# Reshaping a nanobody against a DUF3718 protein

The starting design is a nanobody (VHH) directed at a DUF3718 domain-containing protein from Colwelliaceae.

Starting nanobody: QVQLQESGGGLVQAGGSLRLSCAASGRTLDDMAVGWFRQAPGTEREFVAAIIEPFDLTYYADSVKGRFTISIDKAKNTVYLQMNSLKPEDTAVYYCAAVSLSRGEGGSEYWGQGTQVTVSS

Target: MKVTYYIVFFVFTYTLLPTPSYAFNISKNICEYIAADDKKRLRKLLKQNRLKLRKLFTHISCNADNMLIFAAKRKTNKVGELLVKKLPKEVLKEHLAETESLSPEIATLIKERIK

The two are predicted to dock like this:
């Protein structure tokens, strides 16, 4: 039983610690958090690196989609709401039509924000 | 396709300084995470430092913090590693590496050939 706790703690410690690949995996991690609708881990990553979503938007793509379209395709509404709150209105307007065809829920949030 | 070429390695006395350069061709480094790794004989390759210029982020291994500084010259498409207060333990082949910030690109990780740094007592 104590050996089991040691093994579990060791695994979690390795997966939570900054590794040599952390800087090289930042794009991968952002896309995984969006795909999993993991707003908490996404916010934590942004806070730890003092990053804003608007700064990432032009540089990060997920399966060749920008973060907003990727969230809409995957219907990840918690992360989608965060994106709609933080992205510039001009970006939201530009993507509204495509977002609506993919996620009515996220598109409703865009319409409410840009009213 | 990105080609990376390191330079600036050599022999230096303990306490001395060197500046490594990593010149890139084929693609600009300003949309990539770029960094340095090192490998001493009989050891695994280890992380040294990285820069993600568009995000104004730098990262350092604990063993080099305060002694090494990573920077980028966008006009020359070159990343530098300024190494001060060098120790014999810093002796290794230093590799430049780069990864695209855009996911979905095939072959997204690029490596240089390495440059030898030797720190004598």
């Amino acid at each position: 039983m104590k050996v089991t706790y040691y093994i579990v703690f060791f695994v979690f410690t390795y997966t939570l610690l900054p590794t040599p690949s952390y800087a090289f995996n930042i794009s991968k991690n952002i896309c995984e958090y969006i795909a999993a609708d993991d707003k908490k881990r996404l916010r934590k990553l942004l806070k730890q690196n003092r990053l804003k979503l608007r700064k990432l938007f032009t540089h990060i793509s997920c399966n060749a989609d920008n973060m907003l379209i990727f969230a809409a395709k995957r219907k990840t509404n918690k992360v989608g709401e965060l994106l709609v709150k933080k992205l510039p209105k001009e970006v939201l307007k530009e993507h509204l039509a495509e977002t609506e065809s993919l996620s009515p829920e996220i598109a409703t949030l865009i319409k409410e924000r840009i009213k | 396709q990105v080609q990376l070429q390191e330079s600036g390695g050599g022999l230096v006395q303990a306490g001395g300084s060197l500046r490594l350069s990593c010149a890139a061709s084929g693609r600009t480094l300003d949309d990539m995470a770029v960094g340095w790794f090192r490998q001493a004989p009989g050891t695994e390759r280890e992380f040294v430092a990285a820069i993600i210029e568009p995000f104004d982020l730098t990262y350092y291994a604990d063993s080099v913090k305060g002694r090494f500084t990573i920077s980028i010259d966008k006009a020359k498409n070159t990343v530098y590693l300024q190494m001060n207060s060098l120790k014999p333990e810093d002796t290794a082949v230093y590799y430049c590496a780069a990864v695209s910030l855009s996911r979905g690109e095939g072959g997204s990780e690029y490596w240089g050939q390495g440059t030898q740094v030797t720190v004598s007592s």

All structures and binding changes described here are a model's predictions rather than experimental observations. Residues are numbered sequentially along each chain, not by an antibody scheme.

The nanobody surrounds target F24, a helix residue, with framework F37, CDR2 A50, and CDR3 A97 and V99. In CDR2, F55 lies against target L51, L56, H59 and I60, while Y59 rests on target Y22 and A23 and hydrogen-bonds to target N49. In CDR3, L101 meets target H59, and R103 pairs its backbone with that of target S61.

Each mutant carries one replacement in the nanobody and is compared with the baseline, the best design up to that point.

## 1. D31N

With D31N in CDR1, computed binding goes down sharply. D31 has no stable contact with the target, yet the model cannot place the mutant reliably. The contacts do not explain why removing this charge costs so much, and D31 stays.

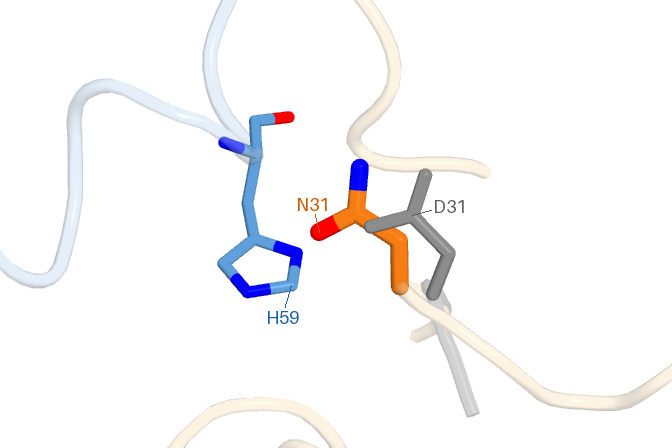
D31N overlaid on the baseline pose near target H59, with the old side chain gray, the new one orange and the target blue. These views use one predicted model apiece and draw its polar contacts as dashes; only those that persist from model to model count as bonds in the text.

## 2. A33Y

A33Y, also in CDR1, is computed to be strongly unfavorable. The alanine only grazes target A23 and F24, and with tyrosine no dependable binding pose emerges. Any space beside this target helix is probably too small for an aromatic ring.

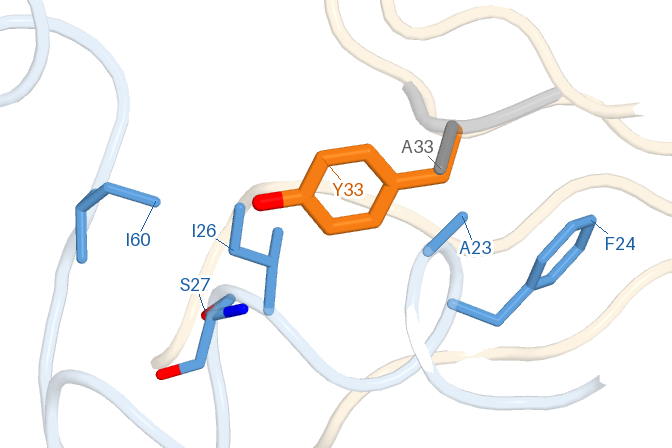
A33Y overlaid on the baseline pose, with target A23, F24, I26, S27 and I60.

## 3. R103V

R103V in CDR3 is expected to enhance affinity. Valine keeps arginine's contacts with target S27 and K28 and its backbone hydrogen bond to target S61. It also reaches target C31 and pairs its backbone with that of target N63.

Valine branches close to the main chain and favors extended conformations, which may suit this strand-like pairing. The mutant becomes the baseline.

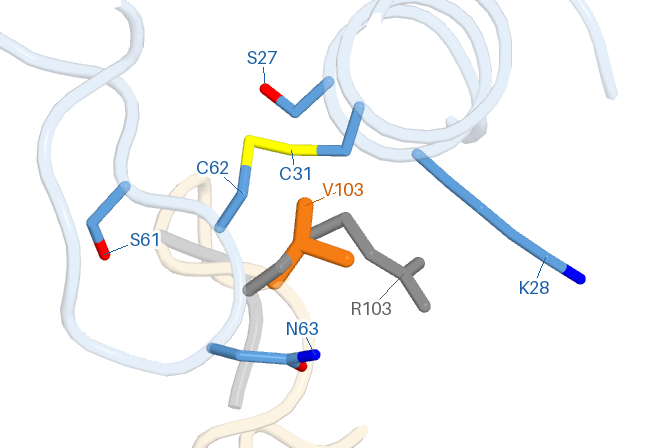
R103V with target S27, K28, C31, S61 and N63.

## 4. S102L

S102L in CDR3 leaves predicted affinity about the same. Serine brushes target S61, leucine brushes target H59 as well, and nanobody L101 gains contact with target S27. The larger hydrophobic side chain seems to find little surface to bury against, and it is not kept.

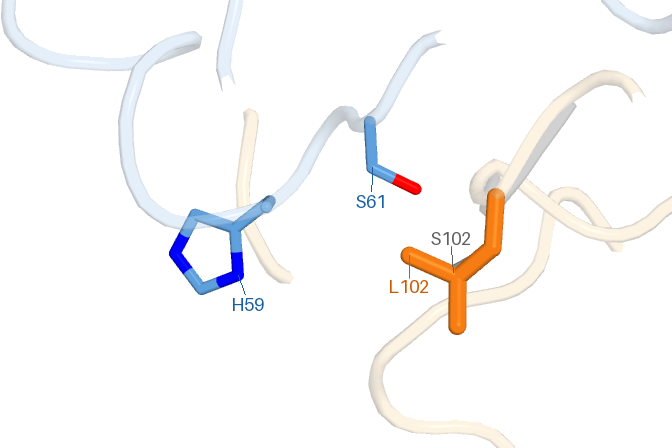
S102L beside target H59 and S61.

## 5. D56L

For D56L in CDR2, predicted affinity is lower. Aspartate makes glancing contact with target K55, whereas leucine holds no lasting contact. Opposite charges attract even without close packing, so the loss may be electrostatic. D56 stays.

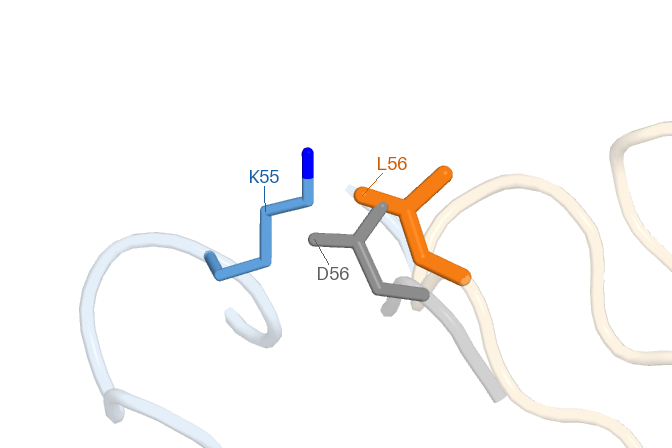
D56L near target K55.

## 6. S102R

S102R makes the nanobody more likely to bind, by the model. Where serine skims only target S61, arginine lightly touches target T58, H59 and S61, and nanobody L101 again settles against target S27.

That L101 contact also appears with S102L, to no benefit, so it is unlikely to be the whole cause. A long polar side chain may suit this edge of the interface, though such light contacts leave the reason open. R102 joins V103 in the baseline.

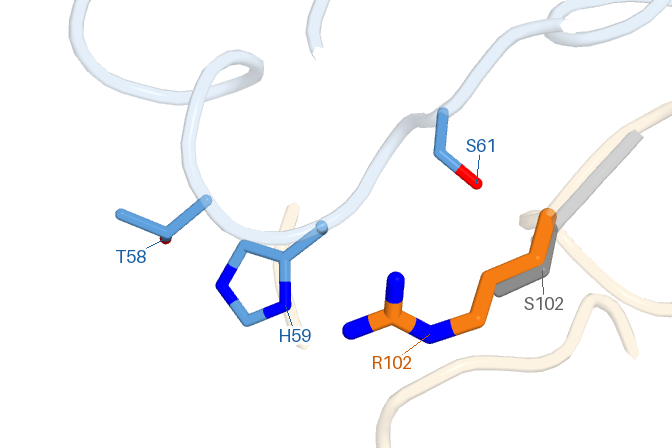
S102R with target T58, H59 and S61.

## 7. A33I

With A33I, computed binding goes up. Isoleucine sits against target A23 and F24, which alanine scarcely reaches. Elsewhere, nanobody F47 gains contact with target A23 and nanobody F55 with target K55, while L101 trades its packing against target S27 for a backbone hydrogen bond with target S61.

Isoleucine plausibly fills a small hydrophobic gap that cannot hold tyrosine. I33 is carried forward with R102 and V103.

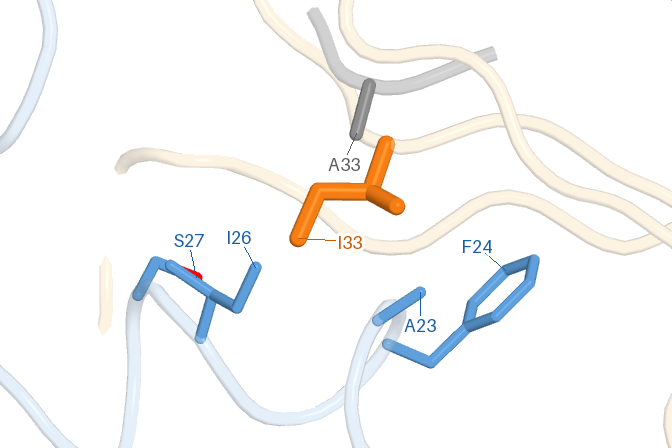
A33I with target A23, F24, I26 and S27.

## 8. L57F

L57F in CDR2 is expected to reduce affinity greatly. Leucine rests on target L51, while phenylalanine lies against target N49 instead. Exchanging a hydrophobic partner for a polar one may account for part of the drop. The baseline keeps L57.

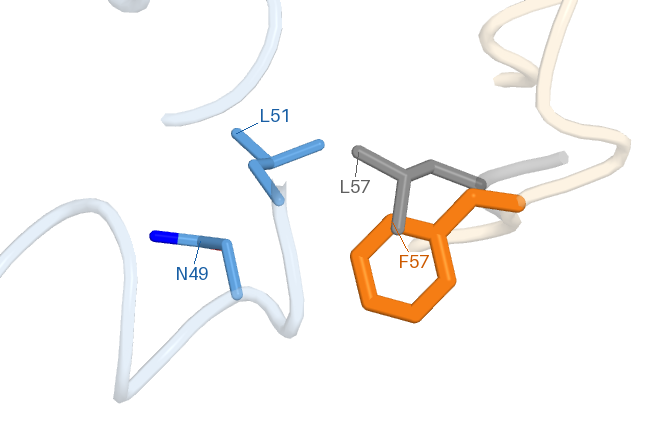
L57F beside target N49 and L51.

## 9. L101H

For L101H in CDR3, predicted affinity is much lower. Leucine leans on target H59 and shares a backbone hydrogen bond with target S61, but the histidine mutant has no well-defined placement. A flat, polar ring may fit poorly here and unsettle the backbone pairing too.

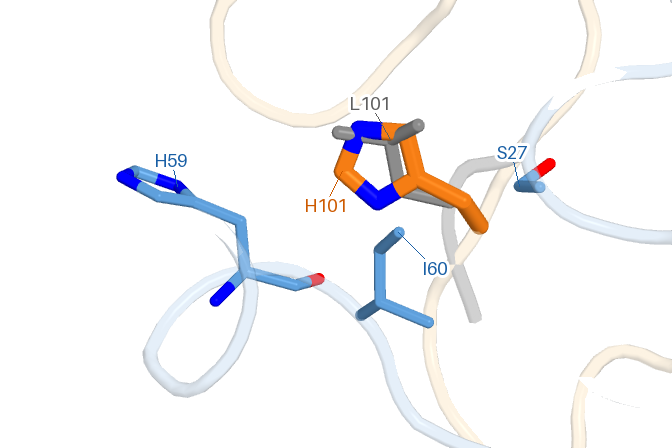
L101H overlaid on the baseline pose, with target S27, H59 and I60.

## 10. L57Q

L57Q is computed to be roughly neutral. Glutamine preserves the contact with target L51 and adds a hydrogen bond to the backbone of target N49, while nanobody F55 loses touch with target K55.

A new hydrogen bond need not help, since its partners must give up bonds to water. Taken with L57F, this suggests that staying against target L51 matters more. L57 remains.

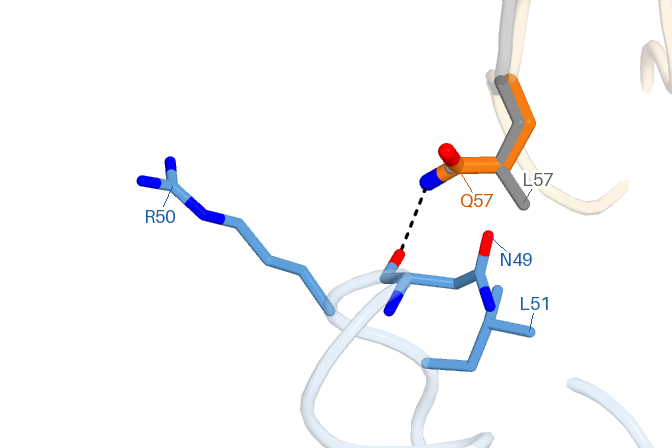
L57Q with target N49, R50 and L51.

## 11. F55L

After F55L in CDR2, computed binding is essentially unchanged. Leucine retains phenylalanine's contacts with target L51, L56 and H59 but lets go of target K55 and I60. A smaller nonpolar side chain apparently covers enough of this patch. With nothing gained, F55 stays.

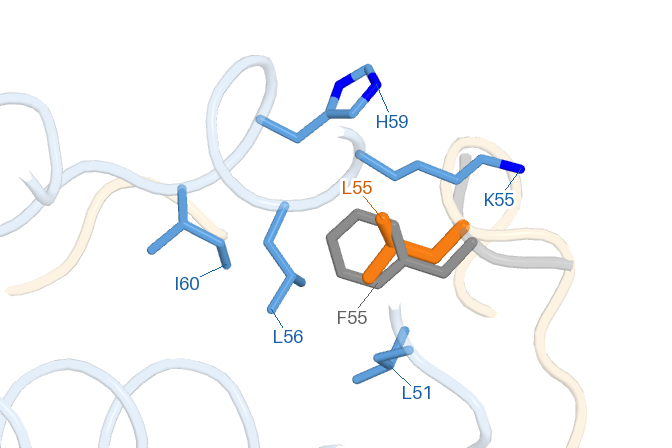
F55L among target L51, K55, L56, H59 and I60.

## 12. I33W

I33W leaves the nanobody far less likely to bind, by the model. Isoleucine's fit against target A23 and F24 gives way to an uncertain pose. Together with A33Y, this points to a size limit: the site seems to welcome more than a methyl group, but not a bulky ring.

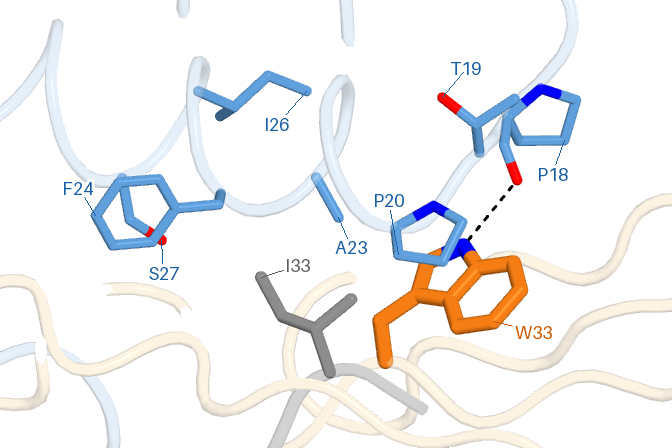
I33W with target P20, A23, F24, I26 and S27 among the residues drawn.

## 13. A98T

A98T in CDR3 is expected to have little effect on affinity. Alanine and threonine both sit at the fringe of target F24, so the added bulk and hydroxyl appear to find no partner. The replacement is not adopted.

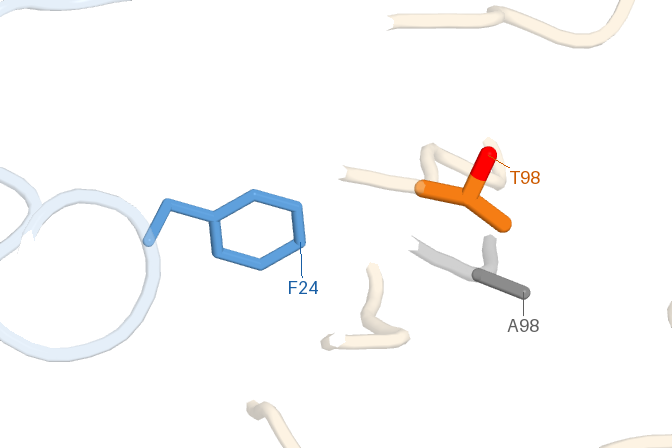
A98T near target F24.

## 14. F55Y

With F55Y, computed binding goes down steeply. Phenylalanine spans target L51, K55, L56, H59 and I60, whereas the tyrosine mutant cannot be positioned with confidence. The only addition is a hydroxyl, which may crowd this largely hydrophobic patch or be buried there without a hydrogen-bond partner.

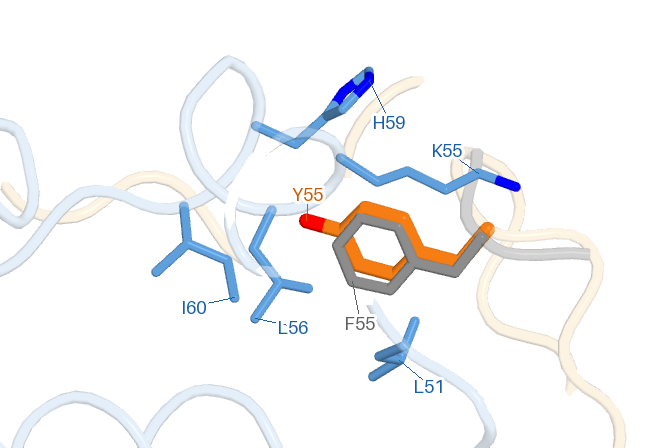
F55Y overlaid on the baseline pose, with target L51, K55, L56, H59 and I60.

## 15. V103S

V103S is computed to be unfavorable. Serine gives up valine's packing against target S27, K28 and C31 and its backbone bonds to target S61 and N63, keeping only a faint touch on S61.

The loop finds other partners. Nanobody G104 takes over the backbone bond to target S61, and nanobody E105 leaves target A64 to meet target F70 and form a salt bridge with target R74. These evidently do not compensate, which suggests that valine's side chain helps hold the loop in register. V103 stays.

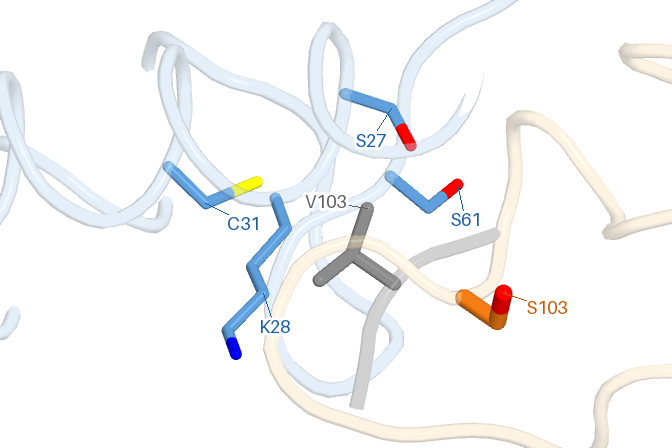
V103S with target S27, K28, C31 and S61.

## 16. P54E

P54E in CDR2 gives a far lower predicted affinity. Proline sits against target H59, and with glutamate the model finds no convincing arrangement. The replacement both frees the backbone and introduces a charge, and either could disturb the loop that presents nanobody F55.

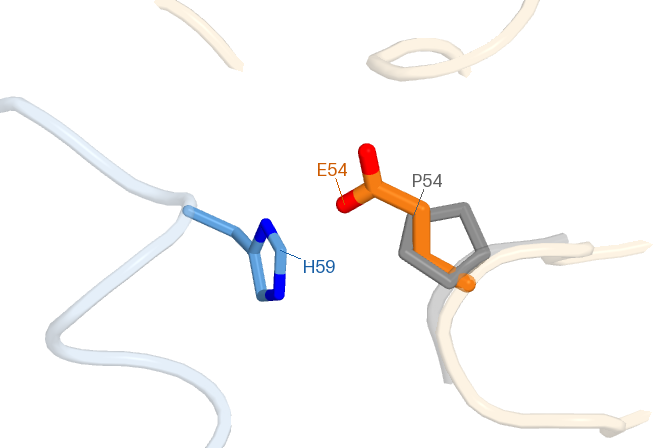
P54E beside target H59.

## 17. F55R

F55R is expected to reduce affinity severely. Phenylalanine covers the patch around target L51, L56 and I60, but no reliable complex is predicted with arginine. Burying a charge there is probably costly. Of the replacements tried at this position, only nonpolar leucine is tolerated.

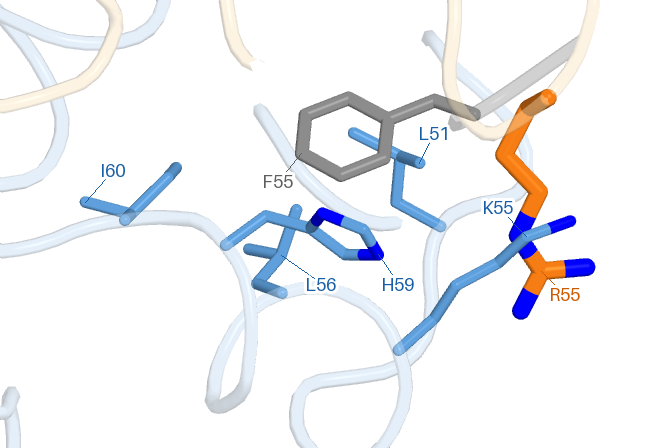
F55R overlaid on the baseline pose, with target L51, K55, L56, H59 and I60.

## 18. L101Y

The L101Y mutant is much less likely to bind, by the model. Leucine's contact with target H59 and backbone bond to target S61 give way to a poorly determined pose. Tyrosine and histidine fare alike, suggesting that this site prefers an aliphatic side chain to a polar ring.

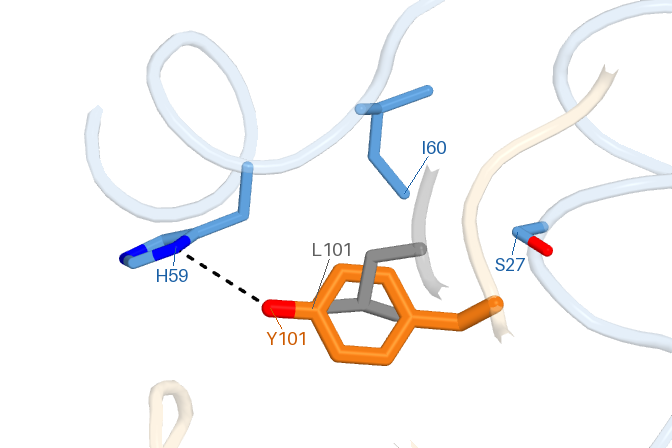
L101Y with target S27, H59 and I60.

## 19. Y59A

Y59A in CDR2 is computed to be highly unfavorable. In the baseline, tyrosine lies across target Y22, A23 and I26 and hydrogen-bonds to target N49, while the alanine mutant has no settled position. Ring and hydroxyl are removed together, so their contributions cannot be separated.

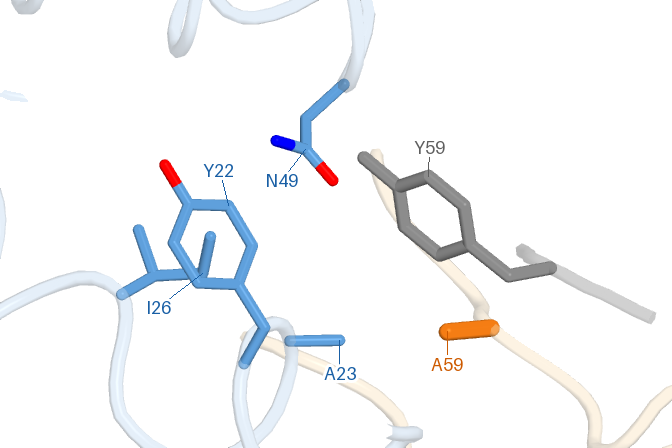
Y59A with target Y22, A23, I26 and N49.

## The final design

The best design overall carries A33I, R102 from S102R, and V103 from R103V. Its predicted affinity is much higher than that of the starting nanobody, and its interface is modelled with confidence.

Final nanobody: QVQLQESGGGLVQAGGSLRLSCAASGRTLDDMIVGWFRQAPGTEREFVAAIIEPFDLTYYADSVKGRFTISIDKAKNTVYLQMNSLKPEDTAVYYCAAVSLRVGEGGSEYWGQGTQVTVSS

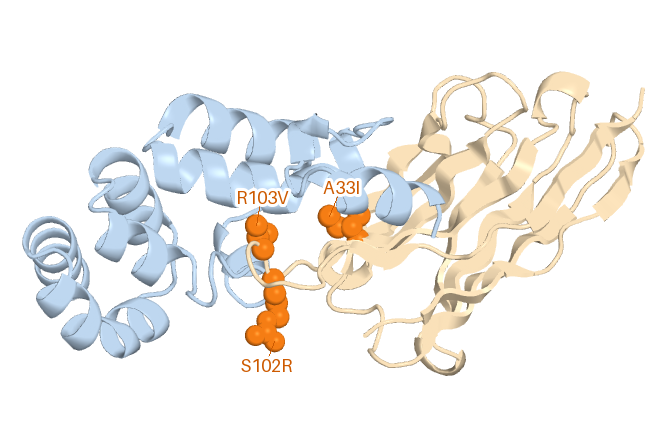
The final complex, with the target pale blue, the nanobody pale orange and the side chains that differ from the start as orange spheres.

## What this target wants from a binder

The predictions favor a close hydrophobic fit around target A23 and F24, supplied by nanobody I33, F37, F47, A50, A97 and V99. Position 33 does best with a medium-sized aliphatic side chain and poorly with large aromatics. Alongside, they favor keeping nanobody Y59, which offers both a broad ring and a hydrogen bond to target N49.

On the patch around target L51, L56 and H59, they favor proline at nanobody position 54 and nonpolar phenylalanine or leucine at 55, avoiding a hydroxyl or a charge. Position 57 accepts leucine or glutamine, both of which stay against target L51, but not phenylalanine.

In CDR3, they favor backbone pairing with target S61 and N63, carried by nanobody L101 and V103. Polar rings are best avoided at 101, and valine outperforms both arginine and serine at 103. Between them, arginine is preferred at 102.

Finally, the predictions favor keeping nanobody D31 and D56. Neither makes much contact with the target, a reminder that a residue with little contact is not always free to change.